The target is a MEMO1 family protein from Prosthecochloris, possibly a single domain of it. The binding site combines loop residues (E12 to P16, G53, W269 to D271, A274), helical residues (E21, F25, Y54 to F56) and the strand residue Y192.

Target sequence: MNENVRYPAVAESFYPSDREELDTFLESILSESTATNNSEKASIRALLVPHAGYAFSGRASAEAYSRLAGNQYRTVFILGNAHAYRFNGIALDTHHIWQSPLGRIPINMDAAEQFRTAAPRLIDYLDIAHHSDHVLEVQLPFLQKTLKTGFSILPILFGENAKDISLKTARILSDILQPDDLLIASSDLSHYPSYDDANAIDRKTLDAIVNIDMKGLERHVRNTMKQNVAHEDALFCGPDGLKTLLRIATQRGWTAEELAYCNSGDAEWRDRDAVVGYGSVAFYEPQ

The starting design, a 64-residue minibinder, meets this site mainly through its second helix.

Starting sequence: MMSPEEERRAAEVVEIAERWLEGFREQLGEREAQDRALTIVFFKYPEEMAAAFAEYLKEQARRR

All structures here, and all verdicts on whether binding rises, falls or holds, come from computation rather than measurement. Every mutation is in the binder, and each variant is built from and compared with the template, the best design so far.

What does R36->D do in the second helix? It is predicted to weaken binding greatly. The arginine lies against target S13 and F14, whereas the aspartate variant has no reliable placement on the target. A short, acidic side chain probably cannot cover the same surface.

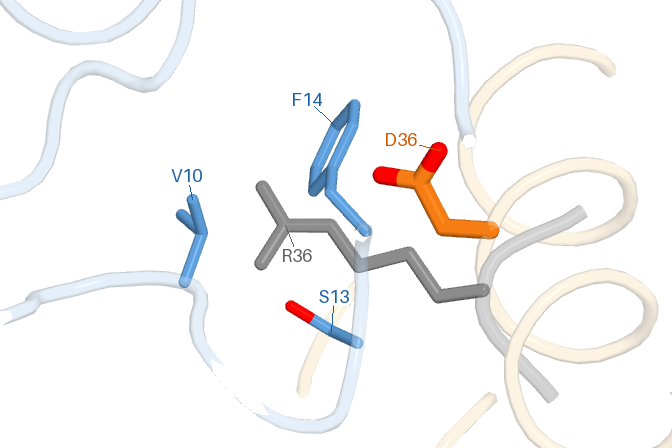
R36->D near target S13 and F14, with the old side chain gray, the new one orange and target residues blue. These views use one predicted model apiece and draw its polar contacts as dashes; the text goes by what most predictions agree on, which may be fewer bonds.

How does F43->Q fare, later in that helix? It ranks far worse. The phenylalanine nestles among target P16, F25 and Y54, and with glutamine the complex cannot be modelled with confidence. A flexible amide seems a poor substitute for a ring in these largely nonpolar surroundings.

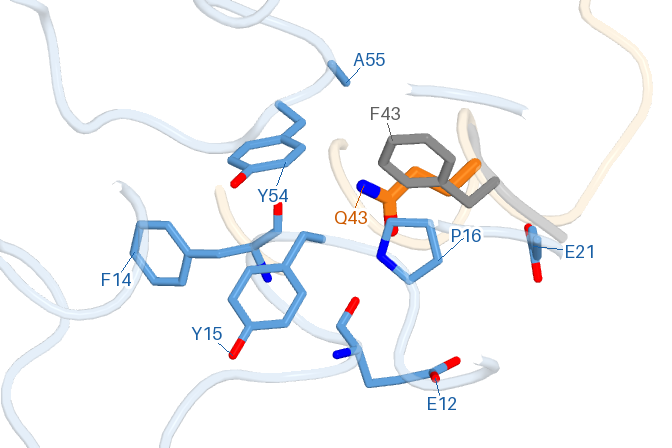
F43->Q, laid onto the template's pose, near target P16, Y54 and A55.

What happens with R36->L? The predicted effect is strongly negative. Arginine's packing on target S13 and F14 gives way to an uncertain binding mode. Leucine is good at nonpolar packing, so hydrophobicity alone is apparently insufficient here.

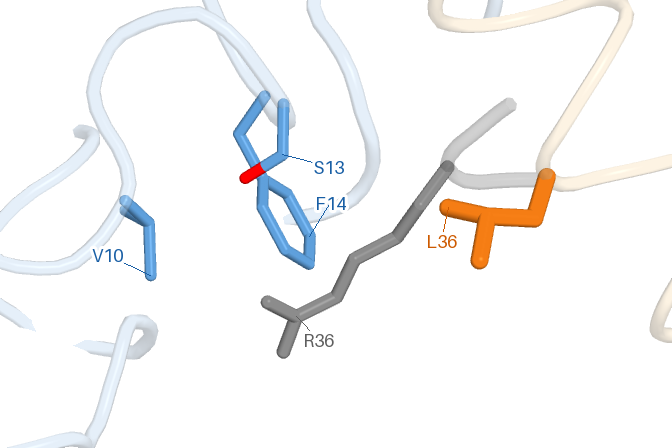
R36->L beside target V10, S13 and F14.

And R36->K? This variant is far inferior by the score. Lysine retains the positive charge and much of the length, yet no dependable pose emerges. With aspartate and leucine also losing, the likely requirement is arginine's reach or its flat guanidinium group against target S13 and F14.

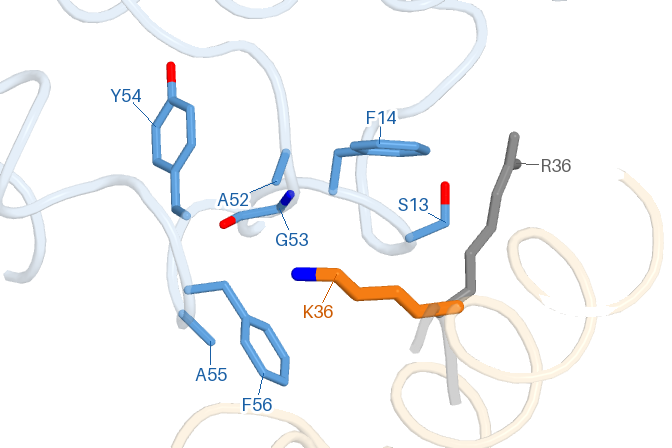
R36->K with target S13, F14 and the stretch from A52 to F56.

What follows from F43->K? It is predicted to diminish binding sharply, and the binder's position becomes uncertain. Putting a charge where the ring meets target P16, F25 and Y54 would plausibly cost both packing and hydration.

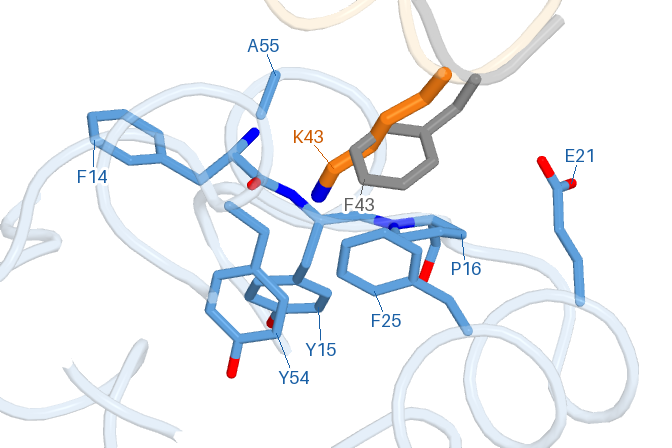
F43->K, laid onto the template's pose, near target P16, E21, F25 and Y54.

How does the third helix respond to K58->E? The variant ranks much worse. Lysine rests against the acidic target residue D271, while the glutamate version has no convincing docked arrangement. Repulsion between the carboxylates may contribute.

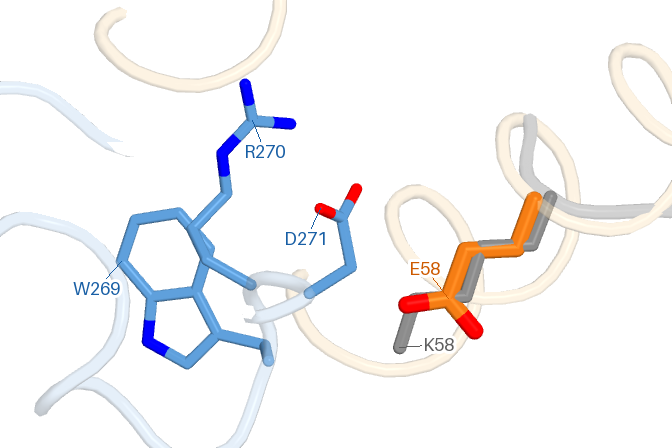
K58->E, laid onto the template's pose, beside target W269, R270 and D271.

What comes of K44->S, at the end of the second helix? The predicted effect is large and negative. Lysine only grazes target E12, yet with serine no trustworthy pose remains. So faint a contact hardly explains the result, though lost charge attraction or a less stable helix might.

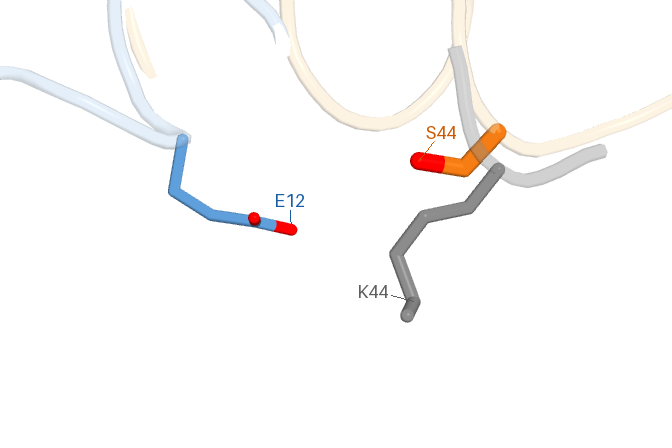
K44->S, laid onto the template's pose, near target E12.

What does Q34->E bring to the second helix? It is predicted to strengthen binding. Glutamine merely brushes target R270, but the similarly sized glutamate forms a salt bridge with it, as binder D35 already does. Binder R31 also gains a salt bridge to target D271 and packing on A274, and binder E32 makes a backbone hydrogen bond to target Y192. Binder F24 and T39 lose touch with target S13. Better charge pairing probably outweighs those losses, and this variant becomes the template.

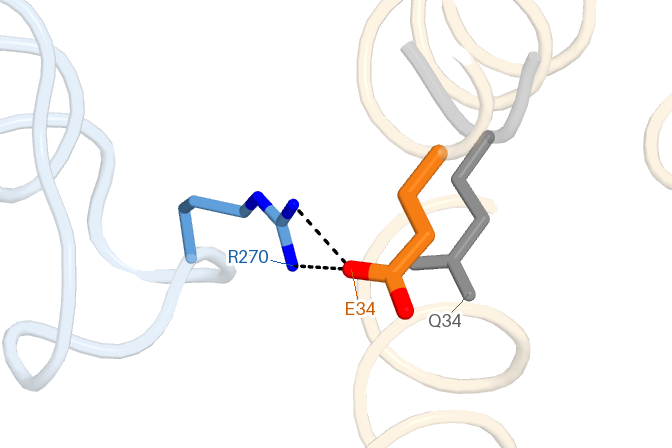
Q34->E beside target R270.

Where does K58->R leave the design? It is far inferior by the score. Lysine's packing on target D271 is replaced by a hydrogen bond to the backbone of target W269, and binder T39 regains target S13. Binder R31 moves away from the like charge of target R270, but loses its salt bridge to D271 and hydrogen bond to A274. Those losses may contribute, though they do not establish the cause.

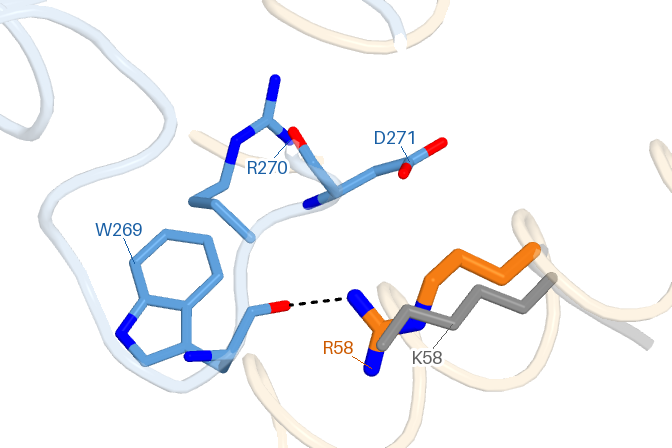
K58->R beside target W269, R270 and D271.

What is the effect of T39->V, in the middle of the interface? It is predicted to boost binding. Threonine packs only on target F14, while valine also reaches S13, G53 and F56. Exchanging a hydroxyl for a methyl preserves the branched shape and likely suits the aromatic neighbours better. Although binder F43 loses a contact with target A55, V39 joins E34 in the template.

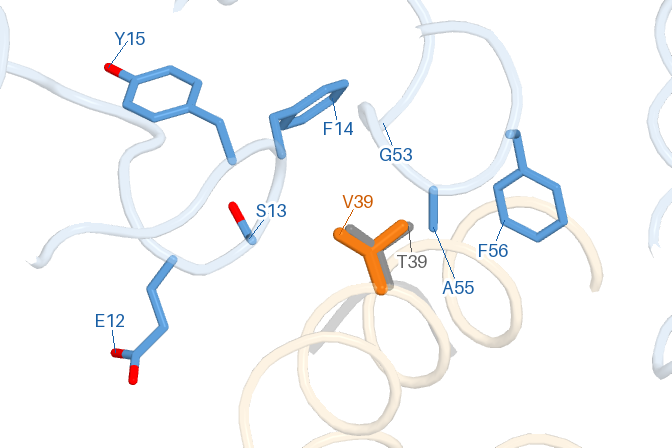
T39->V among target S13, F14, G53 and F56.

How does F43->Y compare? It ranks far worse. The ring survives, but the well-defined pose against target P16, F25 and Y54 does not. The added hydroxyl may be too bulky or too polar, and polarity is a trait shared by every replacement tried here.

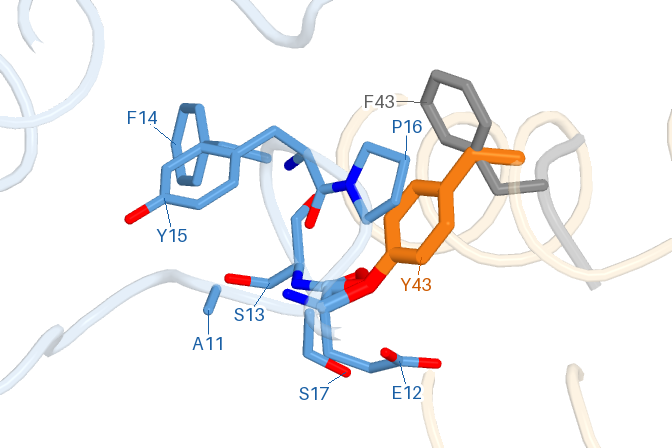
F43->Y with the target stretch from A11 to S17.

What does K58->R do now that V39 is present? Again the predicted effect is strongly negative. Lysine has no persistent target contact in this template, whereas arginine packs on target D271 and hydrogen-bonds to the W269 backbone. Binder R31 keeps its partners this time, so their loss cannot explain both results. The contacts leave the penalty unexplained, and more of them need not mean a better design.

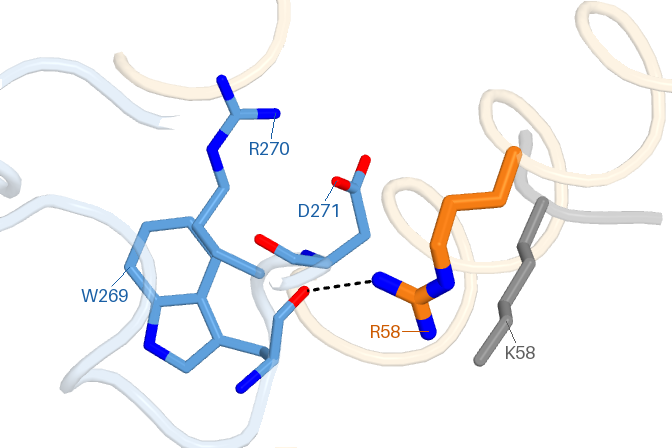
K58->R in the V39 template, beside target W269, R270 and D271.

What about R31->Y, near the start of the second helix? It is predicted to weaken binding greatly. Arginine packs on target Y192 and A274, hydrogen-bonds to the A274 backbone and pairs with D271, despite the nearby positive charge of R270. The tyrosine variant cannot be placed reliably, perhaps because a neutral ring cannot reproduce that network.

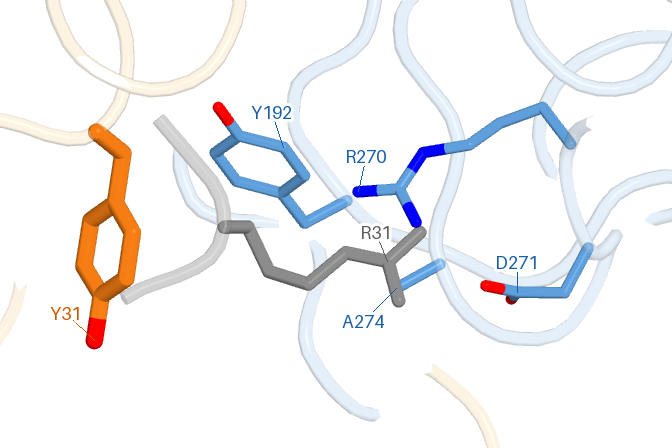
R31->Y, laid onto the template's pose, near target Y192, R270, D271 and A274.

What does P46->G do in the loop between the second and third helices? The variant is superior by the score. Neither residue makes lasting contact with the target. However, binder E47 now packs on and hydrogen-bonds to target W269, and binder F43 recovers target A55. Glycine's backbone freedom may let these neighbours settle into place. G46 is carried into the template.

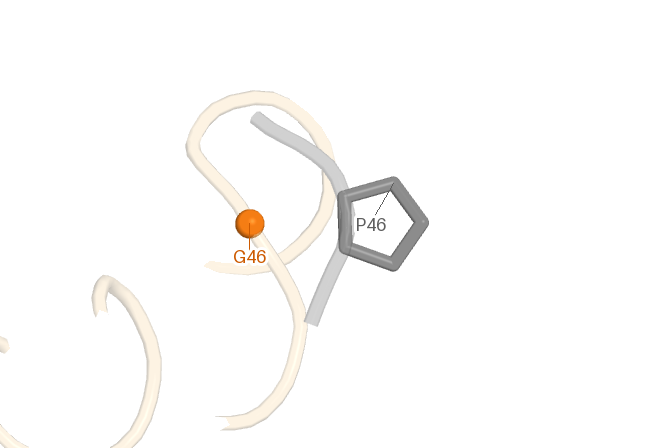
P46->G, with no target residue close enough to be drawn.

How does F42->A affect the second helix? It is predicted to diminish binding substantially. Phenylalanine packs on target A55 and W269, while alanine scarcely reaches A55. Binder V39 picks up contact with A55, but this apparently cannot make up for the missing ring against the tryptophan.

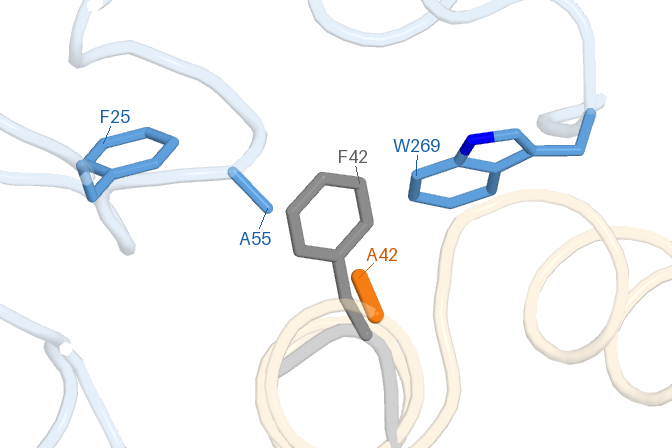
F42->A near target F25, A55 and W269.

The best design overall carries Q34->E, T39->V and P46->G. It ranks far better than the start, and its interface is predicted with confidence.

Final sequence: MMSPEEERRAAEVVEIAERWLEGFREQLGEREAEDRALVIVFFKYGEEMAAAFAEYLKEQARRR

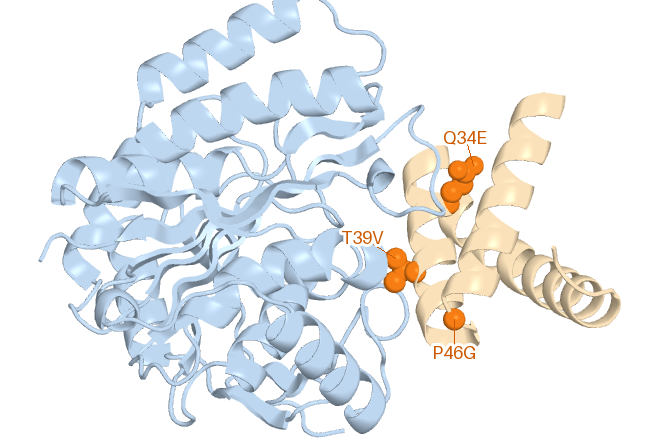
The final complex, with the target pale blue, the binder pale orange and the side chains changed by Q34->E, T39->V and P46->G as orange spheres.

For this target, the predictions favor a nonpolar centre on the binder's second helix. Binder V39 fits against target F14, G53 and F56, and binder L38 against F56 and W269. Phenylalanine is preferred at binder position 42, facing target A55 and W269, and at 43, facing P16, F25 and Y54. A flexible G46 appears to help binder E47 join A50, A51 and A54 around the target's W269.

Around that centre, they favor particular charged side chains. Binder E34 and D35 pair with target R270, binder R31 with D271, and binder K44, in the final model, with E12. Binder position 36 prefers arginine against target S13 and F14, and position 58 prefers lysine near D271. The predictions argue against polar groups at 43, truncation at 42 or 44, tyrosine at 31 and an acid at 36 or 58. They also discourage treating lysine and arginine as interchangeable, since the swap is costly at both 36 and 58.